# Substitutions in a minibinder against an Immunity 26/HocA family protein

A valine with an accessible backbone lay on a strand of the target, an Immunity 26/phosphotriesterase HocA family protein from Bacillota, and a 94-residue helical minibinder was modelled against the surface around it. All structures and binding outcomes here came from prediction, and none was measured experimentally.

Target sequence: MAHRKRVGDVYAIPLPDGTFAFCRVLKGAAAAFYRHRGESPSDLPPDEEYEFVVCVYDHAFRSWQFVAARPFAAEEEAWPPPFCWVDQITRKGSLYIKGERVPCSYEECRDLEVLAVWDSCHLTDRLMGDHKWENCFKKPLFSEKEP

Starting binder: MSKLEKRLLNYGFKKEHIKLAKKILKRLIKKHKKEFDKTSLDDEEKMRKLFNKFAIELRKEFSKRGIYLISQESDMLVSGFVMEAIKKKEKKKQ

A model of the two together, with the target as the first chain:
């Protein structure tokens, strides 16, 4: 790896249709994925409008191209929004905020992105509108936790 | 078909993936027998370490076949099958 990934770095993601998506690296092994699509890696997002935020395996970035540095004005801004964390042992849900699990009601958690770590191929599918990897097709898992 | 396997089918897992995961996880239990034997239902930290290791290895085995799992999918397969194995192990000690 020639470039060390840093919080605020923007990467271009080549899509199968020849366009590009983009993401901005956050703290907590997360990245925010822009709504914007470009015709080239240099066609950068014109704003900070994101489609979704998920955790990403470090190795996924090997398939992507560093294109810009957009450091955050304050460290607080670099954290992802809360995730819904599901304990794989107890099956209880919690909020996952800045690396901390916080007790919550089902209603507080149900509409949040489920904490999961995504790879480049799954992210490409999601960016192309394919739902097969999203936790939404696994919604019965959360219903089973709530009688 | 077991109760666990029926639940996994109802969640949307393919039958072929459930069978493959079962086979791989049985092999991983044998490969990591010492760590598995030290794991118990009352030690959540050891369970988490074992489950995390198995999830990584399970994803590697699936990727060799061109099948890619998000971490939650591998976590469900591991927690299902390996938890069953831990429970069976605990019953024998009683």
């Amino acid at each position: 790896m020639a470039h060390r990934k840093r919080v605020g770095d923007v990467y271009a993601i080549p899509l199968p249709d020849g366009t590009f998506a983009f993401c901005r690296v956050l703290k907590g092994a997360a990245a925010a994925f822009y709504r914007h699509r470009g015709e080239s890696p240099s066609d950068l997002p014109p704003d900070e409008e994101y489609e979704f935020v998920v955790c990403v395996y470090d190795h996924a970035f090997r398939s992507w191209q560093f294109v810009a540095a957009r450091p955050f004005a304050a460290e607080e801004e670099a954290w992802p929004p809360p995730f819904c964390w599901v304990d794989q042992i107890t099956r209880k849900g919690s909020l996952y905020i800045k690396g901390e699990r916080v007790p919550c009601s089902y209603e507080e958690c149900r509409d949040l992105e489920v904490l999961a770590v995504w790879d480049s191929c799954h992210l490409t599918d999601r960016l192309m509108g394919d739902h097969k990897w999203e936790n939404c097709f696994k919604k019965p898992l959360f219903s089973e936790k709530e009688p | 078909m077991s109760k666990l396997e029926k639940r996994l089918l109802n969640y949307g897992f393919k039958k072929e993936h459930i069978k493959l995961a079962k086979k791989i996880l049985k092999r991983l239990i044998k490969k990591h027998k010492k760590e598995f034997d030290k794991t118990s239902l009352d030690d959540e930290e050891k369970m988490r370490k074992l489950f995390n290791k198995f999830a990584i290895e399970l994803r590697k085995e699936f990727s060799k076949r061109g099948i890619y799992l998000i971490s939650q999918e591998s976590d469900m397969l591991v927690s299902g099958f390996v938890m069953e194995a831990i429970k069976k192990k605990e019953k024998k000690k009683q």

That valine, the target's Val117, shared backbone hydrogen bonding with Ser71 in binder helix 5. The binder loop just before it reached the target's Trp118, Cys121, His122 and Trp133. Helices 4 and 5 gathered around the target's Gln88 and Ile89, while helix 1 met its Pro140 and Leu141.

Each step changed the binder and was compared with the template, the best design up to that point.

## Step 1: R7A/Y11A

R7A/Y11A left computed binding about level. In helix 1, Arg7 had held no steady contact, and Tyr11 had rested against the target's Pro140 and Leu141. Ala7 only grazed Leu141, and Ala11 only grazed Cys136. The ring apparently contributed little in this design, and the starting sequence remained the template.

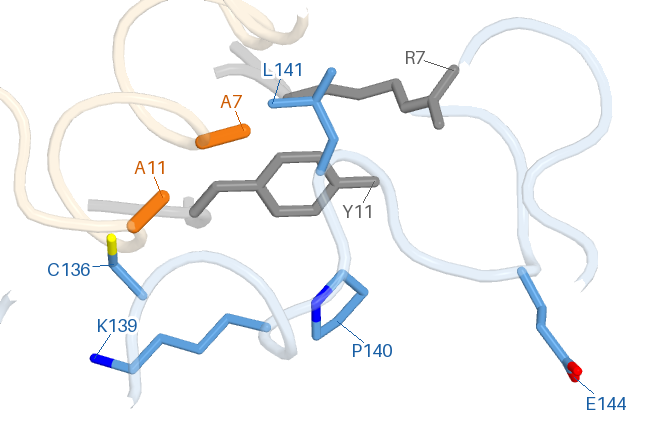
Y11A and R7A near the target's Cys136, Pro140 and Leu141, with old side chains in gray, new ones in orange and target residues in blue. These views use one predicted model apiece and draw its polar contacts as dashes; the description keeps to bonds found in a majority of the models.

## Step 2: S71Y/M76L

With S71Y/M76L, computed binding went down. In helix 5, Ser71 had hydrogen-bonded to the backbone of the target's Val117, and Met76 had touched Leu141. The variant could not be placed reliably, so its contacts were unknown. A tyrosine may have been too large so close to the strand, but the leucine could also have contributed. Neither was kept.

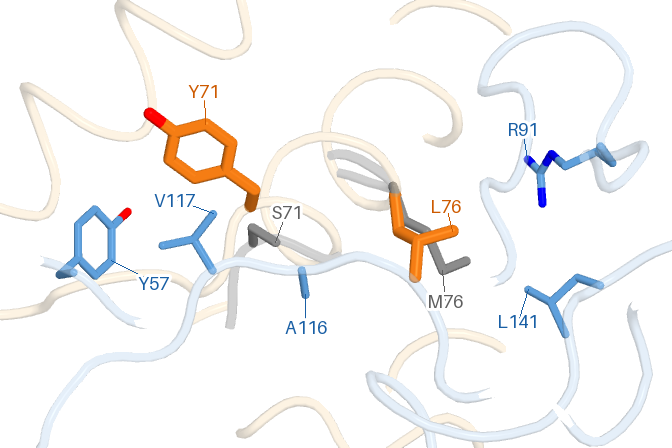
S71Y and M76L with the target's Ala116, Val117 and Leu141.

## Step 3: F51L

F51L performed much like the template in silico. Phe51, in helix 4, had covered the target's Gln88 and Ile89, whereas leucine reached only Gln88. An aromatic ring seemed dispensable here, though with nothing gained the phenylalanine stayed.

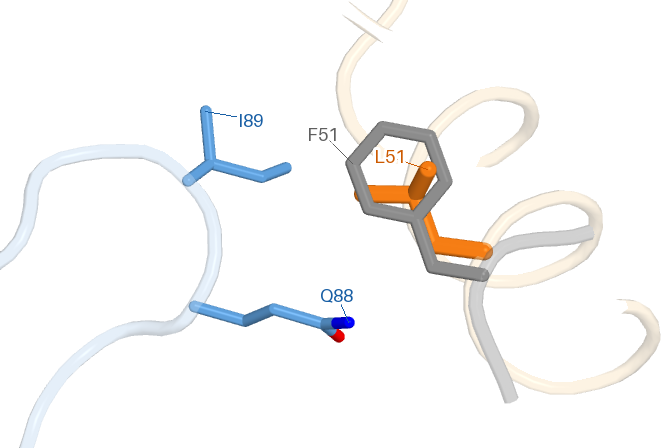
F51L beside the target's Gln88 and Ile89.

## Step 4: F13V/E44K

F13V/E44K outperformed the template in silico and replaced it. Glu44, in helix 4, had only skimmed the target's Ile89 and Thr90, but lysine settled against both, plausibly through its long hydrocarbon stem. Loop residue Phe13 had lacked a steady contact, and valine just brushed the target's Phe137. The gain could not be assigned to either substitution alone.

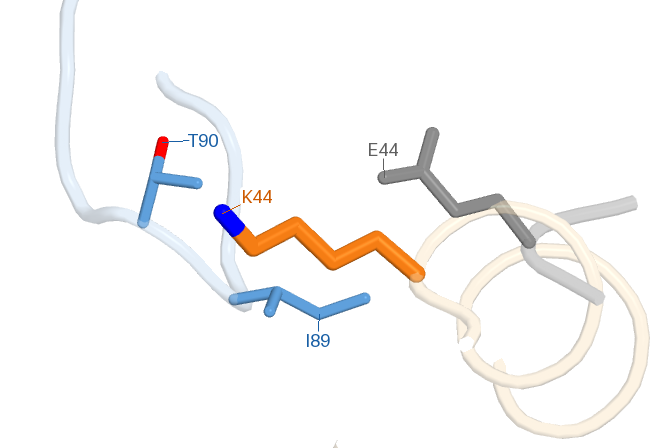
E44K beside the target's Ile89 and Thr90.

## Step 5: K44I/R59W/Y68W/S71I

Computed binding fell steeply with K44I/R59W/Y68W/S71I. The changes removed Lys44 from beside the target's Ile89 and Thr90, and Arg59 of helix 4 from its hydrogen bond with Tyr57. They also replaced loop residue Tyr68, which had met the target's Asp119 and His122, and Ser71 at Val117. No dependable binding arrangement emerged. Bulky hydrophobic groups may have disrupted several polar contacts at once, but no single cause was isolated, and the set was discarded.

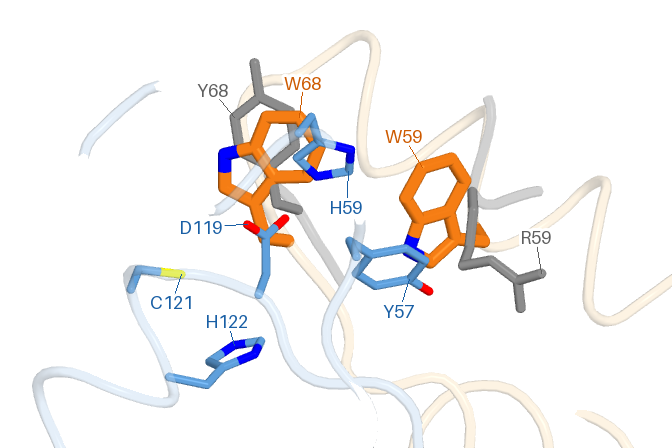
Y68W and R59W near the target's Tyr57, Asp119, Cys121 and His122.

## Step 6: F51I

F51I made no appreciable difference to computed binding. Isoleucine lay against the target's Ile89, as Phe51 did in this template. Together with the leucine result, this suggested that several hydrophobic shapes could serve. The template was unchanged.

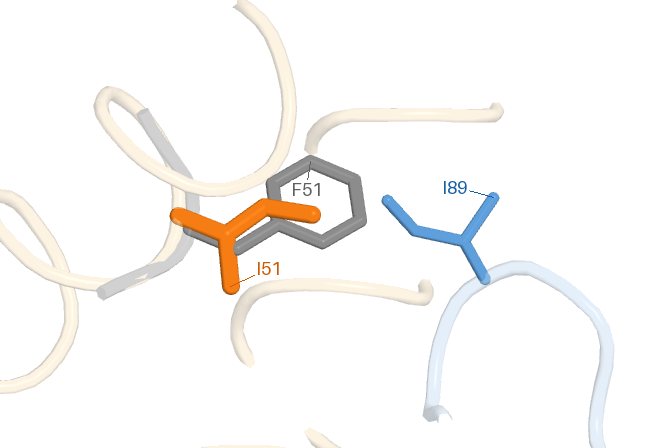
F51I next to the target's Ile89.

## Step 7: E73Q

E73Q sent computed binding sharply up. Glu73, in helix 5, had pressed against the target's Phe137, while glutamine made only glancing contact with His122, Trp133 and Cys136. The interface also shifted: binder Asn10 gained a backbone hydrogen bond to Asn135, and Tyr11 leaned on that same residue. Binder Tyr68, Ile70 and Gln72 lost contact with Asp119, Phe137 and Ala116, respectively, and Arg7 came near the target's similarly charged Arg91.

Glutamine's own light contacts hardly explained so large a gain. Because it resembles glutamate in size, a likely reason was the removal of a negative charge from largely nonpolar surroundings. This design became the template.

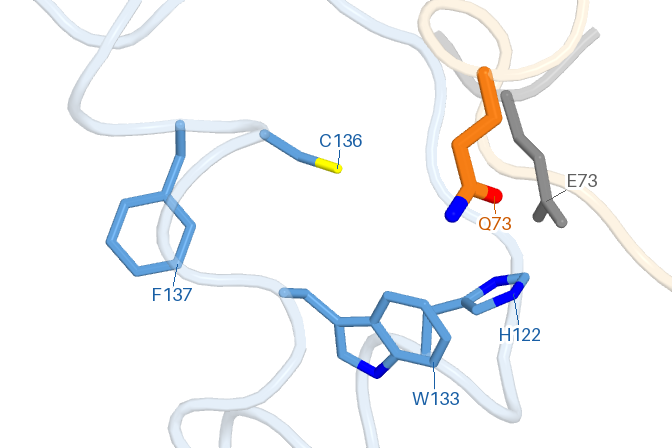
E73Q among the target's His122, Trp133, Cys136 and Phe137.

## Step 8: R7E/N10D/R48Y/Q72N

The combination R7E/N10D/R48Y/Q72N outperformed the template in silico. In helix 1, Glu7 turned the like-charge encounter with the target's Arg91 into a salt bridge and also touched Leu141. Asp10 kept the backbone hydrogen bond to Asn135 and added a salt bridge with Lys139.

In helix 4, Arg48 had formed a salt bridge with the target's Asp87 but sat close to the positive Arg101. Neutral Tyr48 hydrogen-bonded to Asp87 and lay across it and Ile89. In helix 5, the loosely engaged Gln72 became an asparagine that nestled against Ala116 and hydrogen-bonded to the Cys136 backbone.

Elsewhere, binder Phe51 and Asn52 engaged Gln88 and Gln73 closed on Cys136, while Lys44 left Ile89. Better charge matching was a plausible explanation, although the individual contributions were unresolved. All four substitutions were carried forward.

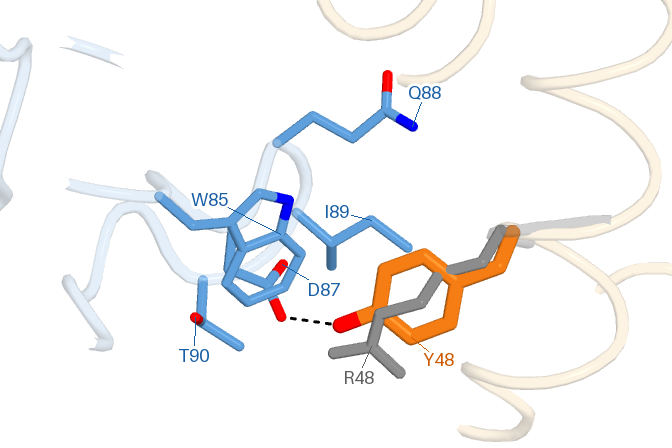
R48Y near the target's Asp87, Gln88 and Ile89.

## Step 9: Y11R/L69V/I70M/S79D

Y11R/L69V/I70M/S79D underperformed badly in silico. Arg11 preserved most of the tyrosine's contacts but lost the target's Leu141. In the loop, Val69 stayed peripheral, and Met70 met the same Trp118, His122, Trp133 and Cys136 as isoleucine had. In helix 5, Asp79 added a hydrogen bond to Gln88 and a salt bridge with Arg91.

Meanwhile, binder Glu7 lost its bridge to Arg91, and Asn52 its hydrogen bond to Gln88. Asp79 may simply have taken over existing partners, though the source of the large drop was unclear. The template stood.

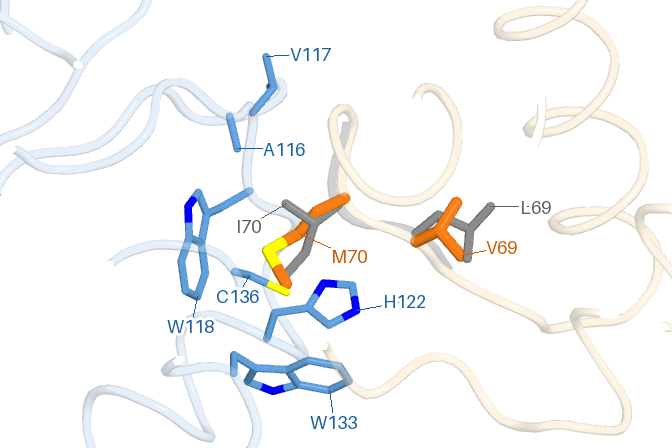
I70M and L69V near the target's Trp118, His122, Trp133 and Cys136.

## Step 10: Y11L/S63K

Computed binding held steady with Y11L/S63K. Leu11 retained the target's Asn135 and Cys136 but lost Leu141 and the hydrogen bond to the Lys139 backbone. Ser63, in helix 4, had made no stable contact, and lysine merely brushed the target's His59. Binder Asn52 and Met83 also slipped from Gln88 and Ile89. These losses appeared tolerable, but the pair was not adopted.

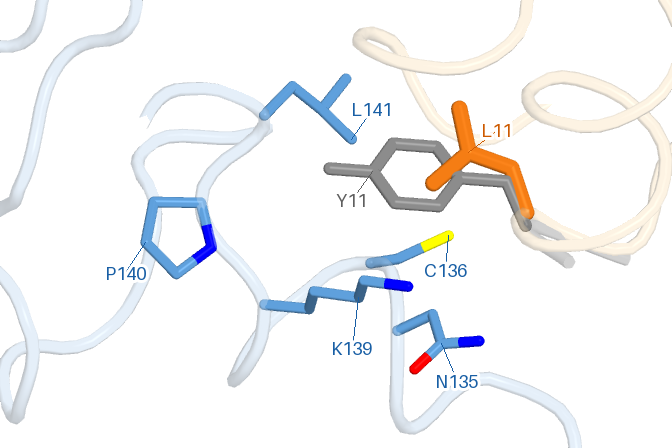
Y11L near the target's Asn135, Cys136, Lys139 and Leu141.

## Step 11: E7W/L69I

After E7W/L69I, computed binding went down substantially. Trp7 lay against the target's Arg91 and Pro147, without the glutamate's salt bridge or its Leu141 contact. Ile69, like leucine, only skimmed Tyr57 and His122. Binder Asp10 lost its bridge to Lys139, and Tyr11 left Asn135 and Cys136, despite new contacts for Lys3, Lys44 and Met76. The large ring may have displaced helix 1, although it was not tested alone. Both changes were dropped.

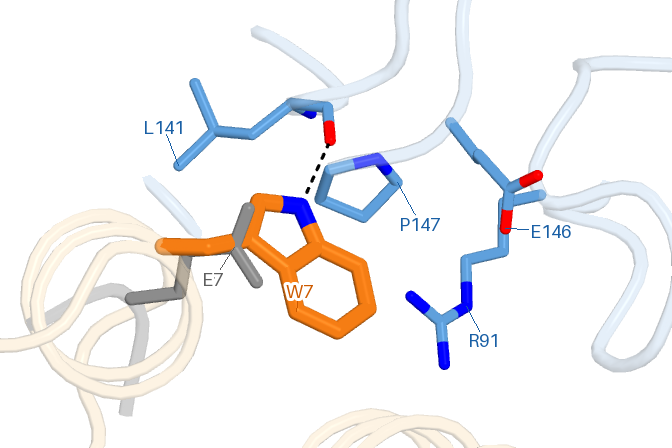
E7W with the target's Arg91, Leu141 and Pro147.

## Step 12: S71M

S71M alone underperformed the template by a wide margin in silico. Methionine kept the backbone pairing and contact with the target's Val117, but it could not supply serine's side-chain hydrogen bond. Binder Tyr68 and Lys44 gained contacts, while helix 1 lost its polar links to Lys139 and Glu7 left Leu141. Losing the hydroxyl and adding bulk may have shifted the whole binder, consistent with the earlier tyrosine and isoleucine variants. Ser71 stayed.

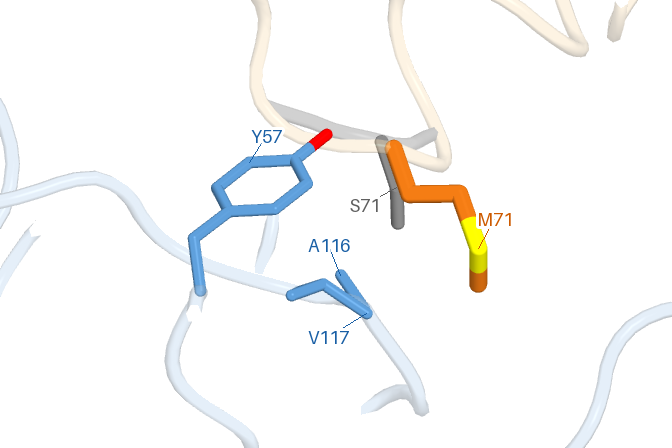
S71M beside the target's Tyr57, Ala116 and Val117.

## Step 13: Y48W

Y48W roughly matched the template in silico. Tryptophan gave up the hydrogen bond to the target's Asp87 but spread over Trp85, Asp87 and Ile89. Binder Lys44 regained Ile89, while Phe51 and Asn52 left Gln88 and Met83 left Ile89. The broader ring seemed to offset these losses, and tyrosine was retained.

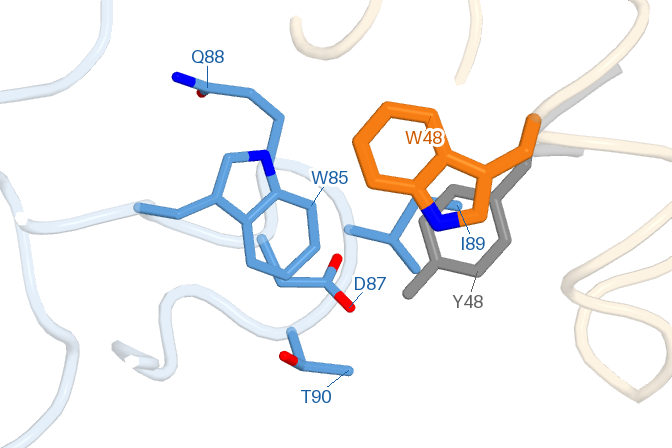
Y48W near the target's Trp85, Asp87 and Ile89.

## Step 14: Y11L/M47Q

Y11L/M47Q brought no clear change in computed binding. Leu11 touched the target's Asn135, Cys136 and Leu141 without bonding to Lys139, again suggesting that the tyrosine hydroxyl was optional. In helix 4, Gln47 rested on Ile89 as methionine had. Binder Glu7 and Met83 lost contact with Leu141 and Ile89, respectively. The template remained in place.

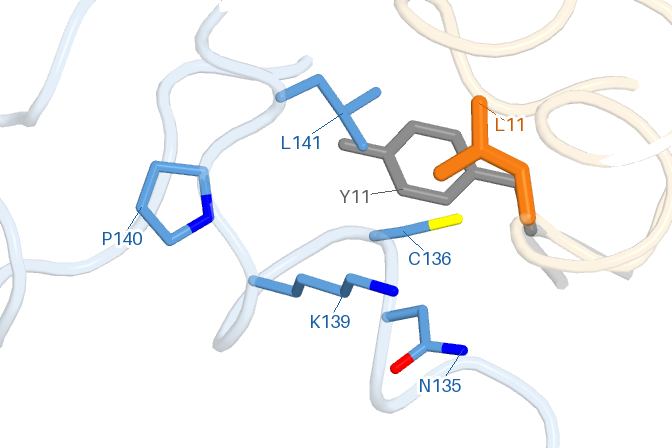
Y11L with the target's Asn135, Cys136 and Leu141.

## Step 15: Q73F

A large fall in computed binding followed Q73F. Phenylalanine added the target's Trp133 to glutamine's contact with Cys136, and binder residues 68 to 70 gained contacts too. However, Glu7 lost Arg91 and Leu141, and Asp10 lost its hydrogen bond to Asn135. The rigid ring may have pushed helix 1 out of position. Given the glutamate result, this site seemed to prefer a neutral side chain of moderate size, and Gln73 was kept.

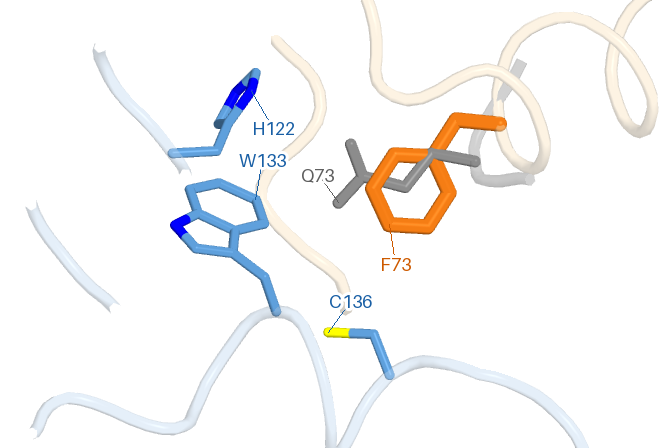
Q73F among the target's His122, Trp133 and Cys136.

## Step 16: M83R

With M83R, computed binding was essentially unchanged. Arginine, in helix 5, preserved methionine's contact with the target's Ile89 and added hydrogen bonds to the backbone of Gln88 and Ile89. These may only have repaid the cost of drawing a charged group out of water. The substitution was not carried forward.

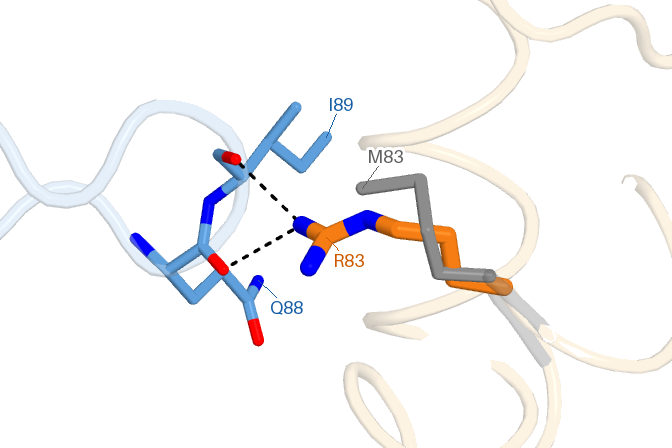
M83R beside the target's Gln88 and Ile89.

## Step 17: S71G

S71G underperformed the template in silico. Glycine maintained the backbone pairing with the target's Val117 but lost serine's side-chain hydrogen bond and close fit. Binder Phe51 and Asn52 left Gln88, while Lys44 regained Ile89. Small size was apparently insufficient, which pointed to a role for the hydroxyl, though glycine's flexibility could also have mattered. Serine stayed in the template.

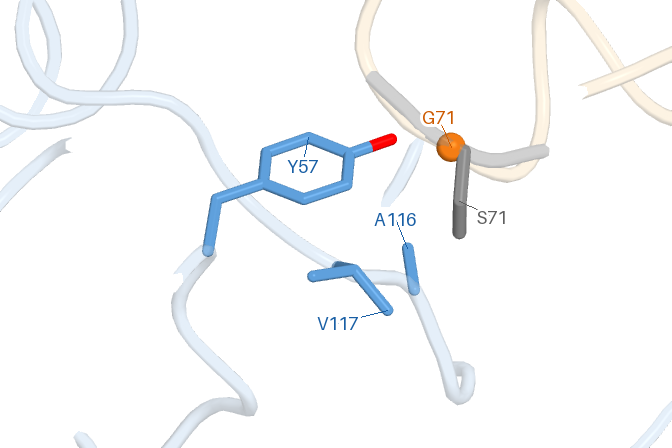
S71G next to the target's Ala116 and Val117.

## Step 18: Y11F/M76D

Y11F/M76D lowered computed binding greatly. Phe11 kept the target's Cys136 and Leu141 but lost Asn135 and the bond to Lys139. Asp76 exchanged methionine's contact with Leu141 for a salt bridge with Arg91. Binder Asp75 gained a backbone hydrogen bond to Gln88, but Phe51 left that residue, and Glu7 and Asp10 lost their salt bridges.

Since leucine had been tolerated at position 11, the missing hydroxyl seemed an unlikely cause. A charge beside Leu141, competing for Arg91, was the more plausible suspect, though it was not isolated. Neither substitution was kept.

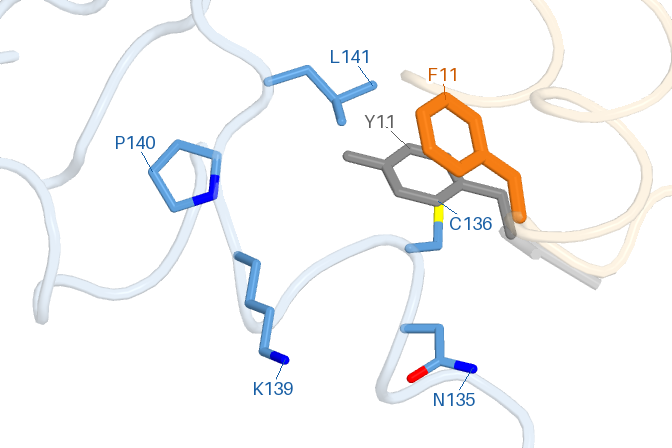
Y11F near the target's Asn135, Cys136, Lys139 and Leu141.

## The resulting design

The best design was the template from step 8, carrying R7E/N10D/F13V/E44K/R48Y/Q72N/E73Q. It far outperformed the starting binder in silico, and its interface was predicted with confidence.

Final binder: MSKLEKELLDYGVKKEHIKLAKKILKRLIKKHKKEFDKTSLDDKEKMYKLFNKFAIELRKEFSKRGIYLISNQSDMLVSGFVMEAIKKKEKKKQ

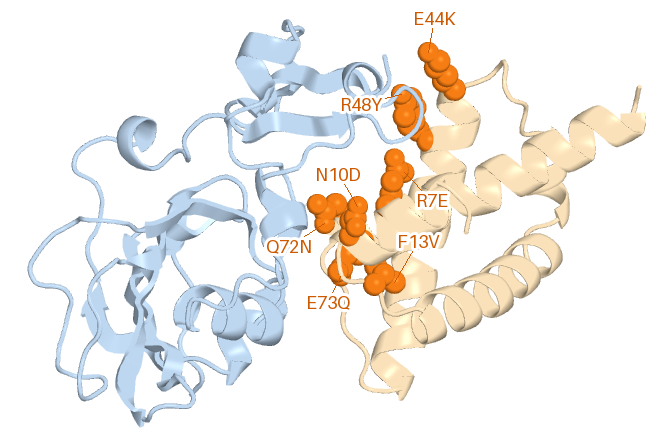
The whole final complex, with the target in pale blue, the binder in pale orange and side chains that differ from the start as orange spheres.

## What the predictions favored

At the center, the predictions favored serine at binder position 71, engaging the target's Val117 through both backbone and hydroxyl. Every variant that replaced it fared worse. At position 73, near the target's Cys136, they favored neutral glutamine over either a charge or an aromatic ring. Around these, binder Ile70 supplied hydrophobic contact with Trp118, His122 and Trp133, Asn72 bonded to the Cys136 backbone, and Tyr68 and Arg59 bonded to His122 and Tyr57.

On one flank, the favored design offered acidic residues at binder positions 7 and 10 to the target's Arg91 and Lys139, with Tyr11 and Met76 covering Leu141. On the other, it presented a neutral aromatic at position 48 to the target's Asp87 and Ile89, and a hydrophobic residue at 51. Positions 7, 10, 48 and 72 were supported only as a group, as were Val13 and Lys44. Positions 47, 51 and 83 accepted alternatives, and position 11 accepted leucine.

The predictions argued against extra bulk at positions 71 and 73 and, less certainly, against tryptophan at 7 or aspartate at 76 or 79. Added local contacts repeatedly accompanied weaker predicted binding when helix 1 lost its links to the target's Arg91 or Lys139.